The target is a cell growth regulatory protein from Lactobacillaceae. Its binding site spans helices, strands and loops, with nonpolar side chains bordered by charged ones.

Target sequence: MTNYIPERQDIIWLDFDPSAGSEIEKRRPAVVISHSGYSKLTNLTLVCPITNAQNNRFKRDNYLIPVNDIGDITGFVNPLQVRTYDFKVRRAIKAAEMDDATFFKVLTFVRQIVD

Starting design, a three-helix minibinder of 64 residues: MKFSKEQLEDNRQELVSNFLEVAKKDPKLKKIVMKALRESKKEGKGEAARQKALAKLFRYILDD

All structures and effects on binding described here were computed by a prediction model, and none was measured in a laboratory. Each trial was made from, and compared with, the best design so far, called the baseline.

## Trial 1: position 58

The substitution was F to Y at position 58, where the phenylalanine in the binder's third helix rested against target V114. Predicted binding was sharply reduced, and the variant could not be placed confidently on the target. Tyrosine adds only a hydroxyl, so this nonpolar spot probably tolerated the extra polarity or length poorly.

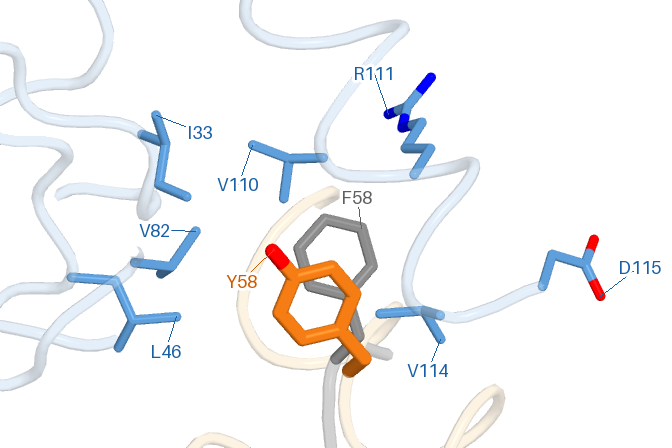
F to Y at position 58, with the old side chain gray, the new one orange, and target residues including L46, V110 and V114 blue. Throughout, dashed lines are the polar contacts of just the one model drawn; a bond that most other predictions lack is treated as absent in the text.

## Trial 2: positions 8, 15 and 58

This trial combined L to D at position 8, L to I at position 15 and F to I at position 58. Binder L8 had touched target Q112 and I113, L15 target V82 and R83, and F58 target V114. The predicted effect was negative, with no reliable complex to inspect. Putting a charge into the leucine contact at position 8 was a plausible cost, though it was not isolated.

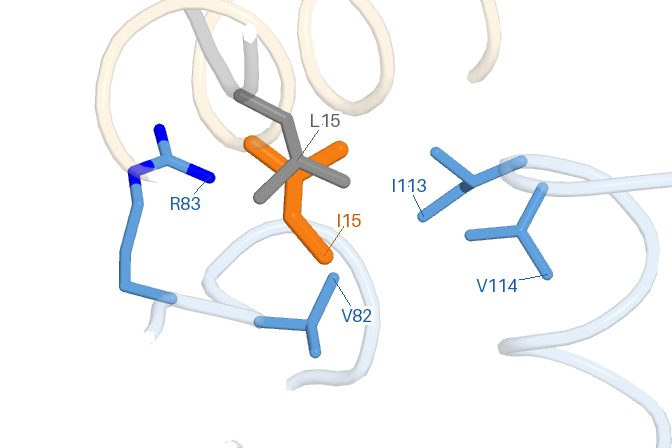
L to I at position 15, overlaid on the baseline pose, with target V82, R83, I113 and V114.

## Trial 3: positions 22, 58 and 61

The substitutions were V to Y at position 22, F to V at position 58 and I to K at position 61. Binder V22 had sat against target L44 and T84, and F58 against target V114. Binder I61 had touched target S34 and Y38, its backbone hydrogen-bonding to H35. Predicted binding was greatly reduced, and the binder's placement became uncertain. Three nonpolar contacts changed size or charge together, so any could have been responsible.

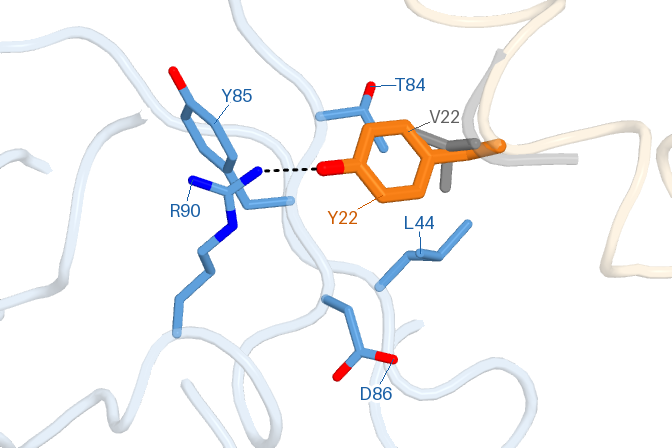
V to Y at position 22 beside target L44, T84 and Y85.

## Trial 4: positions 12, 54 and 62

Here R to K at position 12 came with L to F at position 54 and L to K at position 62. Binder R12 had leaned on target I113 and hydrogen-bonded to the backbone of Q112 and I113. Binder L54 had no consistent contact, and L62 only grazed target R8, I33 and H35. The predicted effect was strongly negative. No dependable pose emerged, leaving lost arginine hydrogen bonds, a crowded fold and the new charge all possible causes.

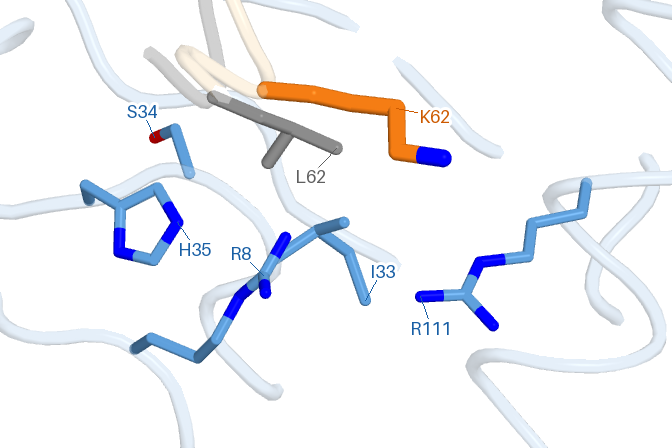
L to K at position 62 near target R8, I33, H35 and R111.

## Trial 5: position 8

L to M at position 8 altered the first helix where it met target Q112 and I113. Predicted binding was reduced, and the complex was too uncertain to show why. Methionine is also nonpolar, so leucine's branched, less flexible shape may have mattered.

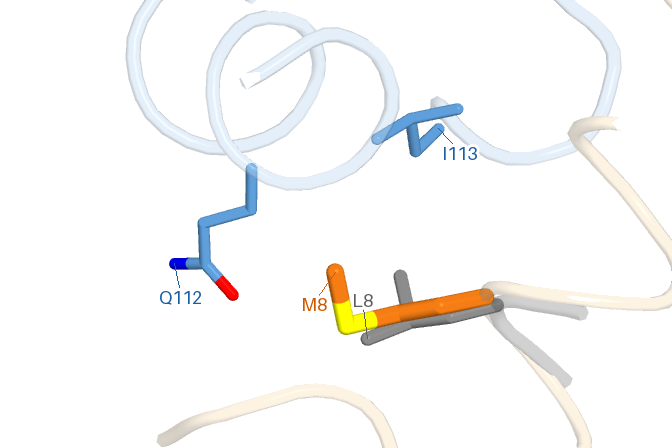
L to M at position 8 with target Q112 and I113.

## Trial 6: positions 2, 3 and 12

This variant carried K to L at position 2, F to H at position 3 and R to A at position 12. In the binder's opening loop, the K2 backbone had bonded to target Y63, while F3 nestled among target Y63, P79, L80, F109, Q112 and I113. Binder R12 had bonded to the target backbone at Q112 and I113. Predicted binding was much reduced, with no trustworthy placement. A more polar ring and the loss of arginine's hydrogen bond donors could both have contributed.

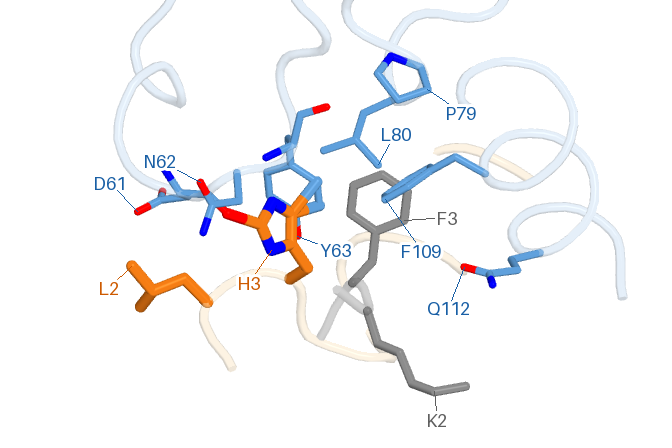
F to H at position 3 and K to L at position 2, with target Y63, L80, F109 and Q112.

## Trial 7: position 26

D to N at position 26 changed a residue in the loop after the first helix that had no regular contact with the target. Predicted binding was improved, and this variant became the baseline. The asparagine hydrogen-bonded to the backbone of target T42 and lay against L44. Its neutral amide can donate a hydrogen bond, unlike charged aspartate, and was probably easier to accommodate beside leucine.

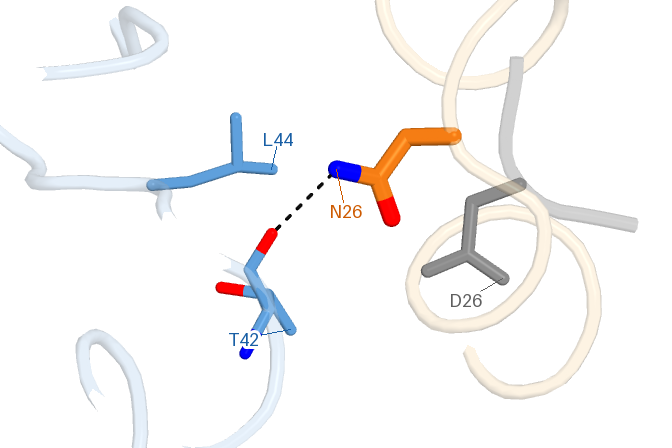
D to N at position 26 with target T42 and L44.

## Trial 8: positions 3, 8 and 18

F to V at position 3 was combined with L to I at position 8 and N to M at position 18. Binder F3 had contacted target Y63, L80, F109 and Q112, and L8 target Q112 and I113. Binder N18 had touched target R83 and bonded to the T84 backbone. The predicted effect was very negative, and no pose was convincing. Methionine cannot replace the amide's hydrogen bond and valine fills less space than phenylalanine, but these costs could not be separated.

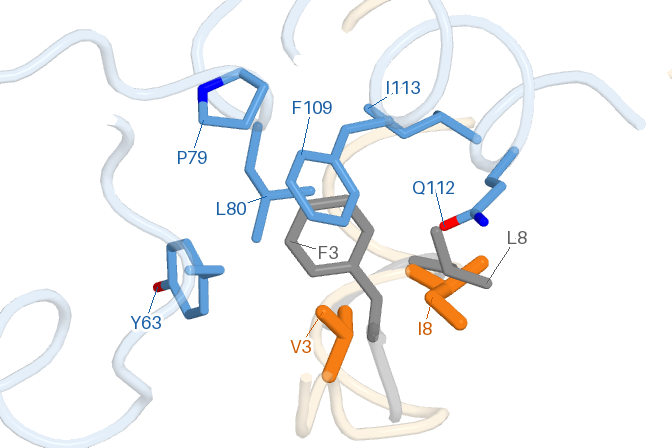
F to V at position 3 and L to I at position 8, with target Y63, L80, F109, Q112 and I113.

## Trial 9: positions 3, 59 and 64

The substitutions were F to N at position 3, R to M at position 59 and D to N at position 64. Binder F3 had occupied the patch around target L80 and F109, R59 had brushed target D115, and D64 had formed a salt bridge with target R8. Overall, predicted binding was reduced.

Binder N3 made no lasting contact, M59 lay against target R111 and V114, and N64 only skimmed target H35, G37 and Y38. Binder Y60 also lost its backbone bond to target H35. Vacating the nonpolar patch at position 3 may have outweighed the methionine's new packing.

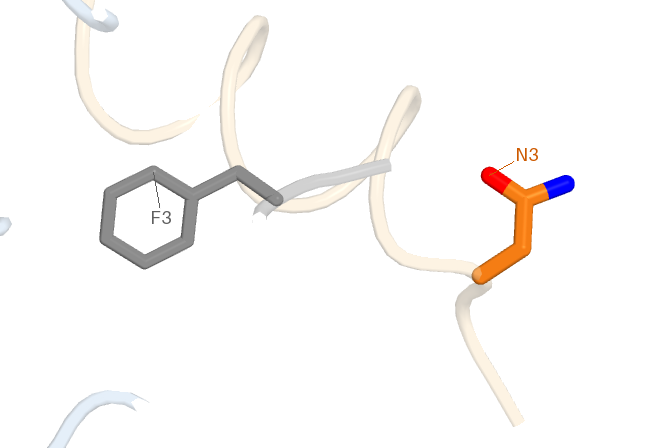
F to N at position 3, with the baseline binder overlaid on the variant's pose.

## Trial 10: position 63

D to Y at position 63 replaced an aspartate that had a salt bridge with target R111 and a backbone bond to target H35. Predicted binding was essentially unchanged, and the baseline stayed. The tyrosine made only glancing contact with both residues, suggesting that the original interactions contributed little.

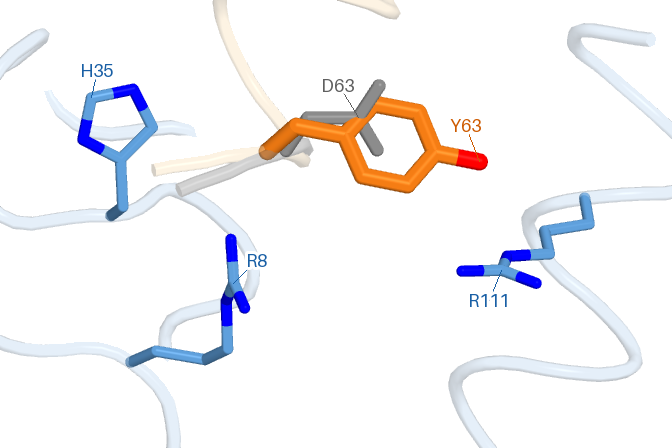
D to Y at position 63 near target R8, H35 and R111.

## Trial 11: positions 7, 10 and 64

This trial made Q to E at position 7, D to E at position 10 and D to N at position 64. Binder Q7 had hydrogen-bonded to target D61, D10 had no stable partner, and D64 had paired with target R8. The predicted effect was positive, and all three were carried forward.

Binder E7 lightly touched target R60 and Y63, while E10 still lacked a partner. The N64 backbone bonded to target H35, G37 and Y38, and binder F58 reached target V110. Binder Y60 lost its bond to target H35, and D63 its salt bridge to target R111. A better-seated tail could explain the gain, although N64 had not made these bonds in trial 9 and could not be credited alone.

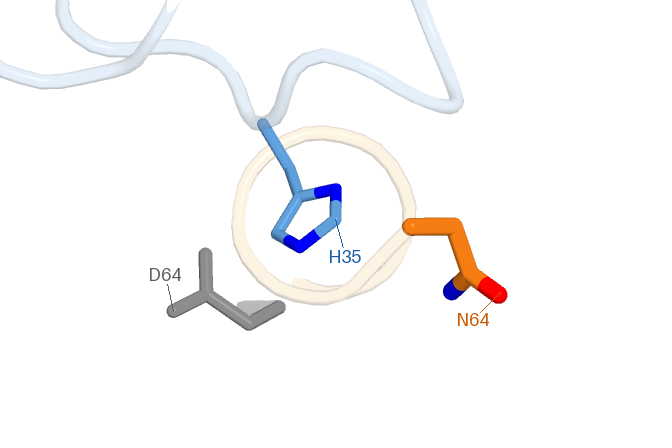
D to N at position 64 with target H35, the baseline binder overlaid on the variant's pose.

## Trial 12: positions 19, 58 and 62

F to R at position 19 accompanied F to P at position 58 and L to A at position 62. Binder F19 had touched target T84, and binder F58 target L46, V110 and V114. Binder L62 had met target I33, with a backbone bond to R8. Predicted binding was severely reduced, leaving no credible pose. Proline may have disrupted the third helix, while the other substitutions removed nonpolar surface.

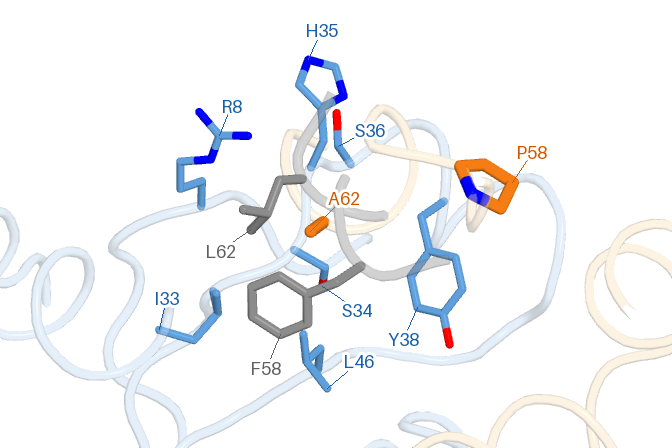
L to A at position 62 and F to P at position 58, overlaid on the baseline pose, with target R8, I33, Y38 and L46.

## Trial 13: position 58

F to I at position 58 was made alone, replacing the ring that lay against target L46, V110 and V114. This improved predicted binding and gave a new baseline.

The isoleucine touched only target V114, but binder R59 now also met V114, and L62 reached target L107 and V110. Binder K28 lost contact with target L41, and I61 with target S34 and H35. A smaller nonpolar residue probably let its neighbours settle closer to the target helix. The result also suggested that trial 2 had suffered from its other substitutions, though the background differed.

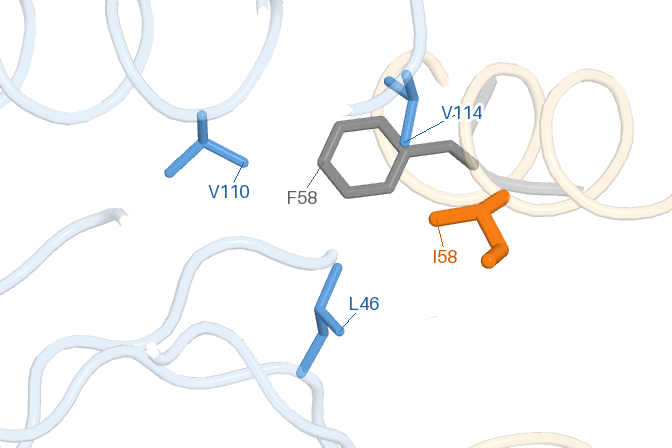
F to I at position 58 with target L46, V110 and V114.

## Trial 14: position 11

N to I at position 11 changed a first-helix residue resting on target L80. The predicted effect was about neutral, so it was not kept. The isoleucine touched target L80 and I113, and binder A55 gained contact with target V114. However, binder L8 lost target I113 and L62 lost target L107, so gains and losses may have cancelled.

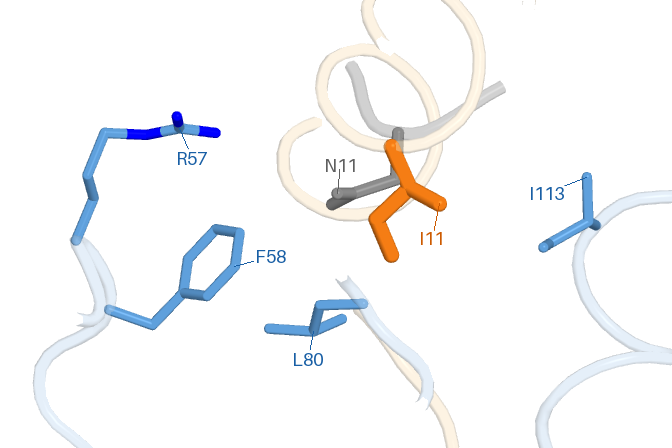
N to I at position 11 with target R57, F58, L80 and I113.

## Trial 15: position 3

F to L at position 3 replaced the residue that lay among target Y63, L80, F109 and Q112 and bonded to Q112 through its backbone. The result was a large reduction in predicted binding.

Leucine retained only target Y63 and F109. Binder L8 lost target I113, and F19 lost target L46 and T84, despite gains elsewhere such as a salt bridge from binder R59 to target D115. In this background, the smaller side chain probably left the patch underfilled and shifted the first helix.

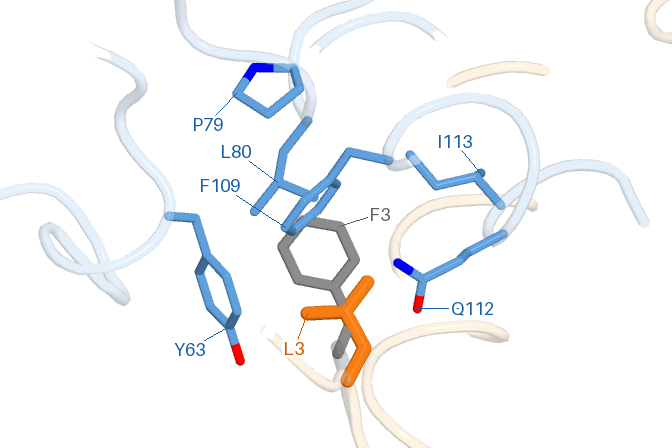
F to L at position 3 with target Y63, L80, F109 and Q112.

## Trial 16: positions 3, 11 and 62

This variant joined F to L at position 3, N to I at position 11 and L to I at position 62. Binder F3 had touched target Y63, L80, F109 and Q112, and N11 target L80. Binder L62 had contacted target I33, L107, V110 and R111, with a backbone bond to R8. Together they had a positive predicted effect, and all entered the baseline.

Binder L3 and I11 both met target F58 and L80, with L3 also on target F109 and I11 on target I113. Binder E7 reached target F58 too, and E10 formed a salt bridge with target R57. Binder I62 lay against target I33, L46 and V110, its backbone bonding to R8 and H35. Since L3 alone had been harmful and I11 alone neutral, the two may have worked as a joint nonpolar surface. I62 was never isolated, however, and could have supplied much of the gain.

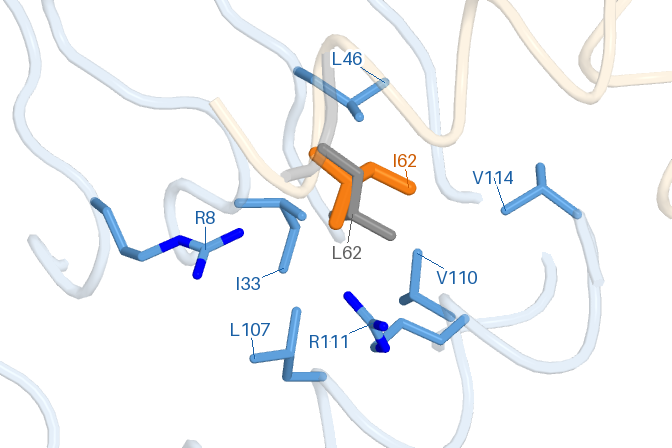
L to I at position 62 with target R8, I33, L46 and V110.

## Trial 17: position 55

A to W at position 55 enlarged a third-helix residue that only just reached target V114. The predicted effect was negative. Tryptophan lay against target V114 and D115, while binder I62 gained target V114 but lost its backbone bond to target H35. The bulky ring may have nudged the helix end out of place.

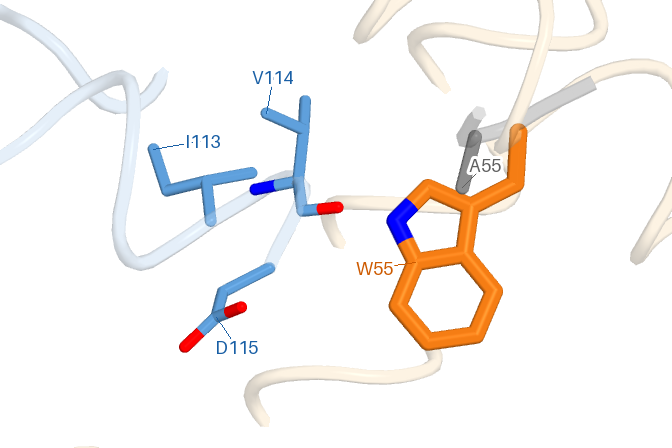
A to W at position 55 with target I113, V114 and D115.

## Trial 18: position 61

I to N at position 61 replaced a nonpolar side chain resting on target Y38. Predicted binding was heavily reduced. The asparagine still touched target Y38 and added hydrogen bonds to it and to the H35 backbone. Farther away, alongside some new contacts, binder F19, V22 and N26 lost their packing against target L46, T84 and L44, respectively. The polar bonds probably failed to repay the cost of burying an amide and shifting the binder.

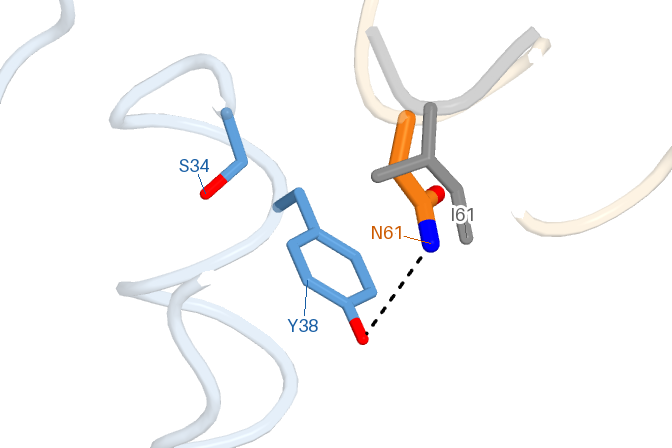
I to N at position 61 with target S34 and Y38.

## The resulting design

The best design overall came from trial 16. Its predicted binding was greatly improved over the start, and its interface was modelled with confidence.

Final sequence: MKLSKEELEEIRQELVSNFLEVAKKNPKLKKIVMKALRESKKEGKGEAARQKALAKLIRYIIDN

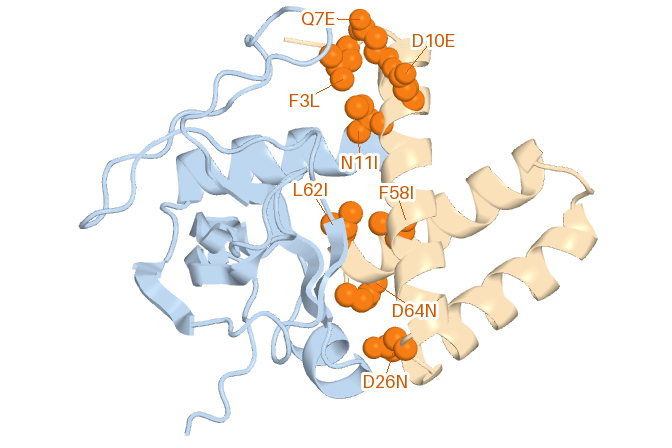
The final complex, with the target pale blue, the binder pale orange and side chains that differ from the start as orange spheres.

## What the target wanted

The predictions favored a largely nonpolar binder face with closely fitted side chains. Binder L3, L8 and I11 covered the region around target F58, L80, F109 and I113. Position 3 favored phenylalanine unless leucine came with I11 and I62. Binder L15, F19 and V22 covered target L44, L46, V82 and T84, though none was varied alone. On the third helix, the best design used isoleucines at 58, 61 and 62 against target V114, Y38 and the I33 region.

Polar side chains fitted where they could reach the target's backbone, as binder R12, N18 and N26 did, with the clearest evidence for N26. Binder glutamates at 7, 10 and 14 paired with target arginines, although the salt bridge from binder D63 appeared dispensable.

The predictions disfavored tyrosine at binder position 58, asparagine at 61, tryptophan at 55 and methionine at 8, along with combinations that put charge or proline into the nonpolar face. Extra local contacts did not reliably improve predicted binding, and a substitution's value could depend on what changed with it.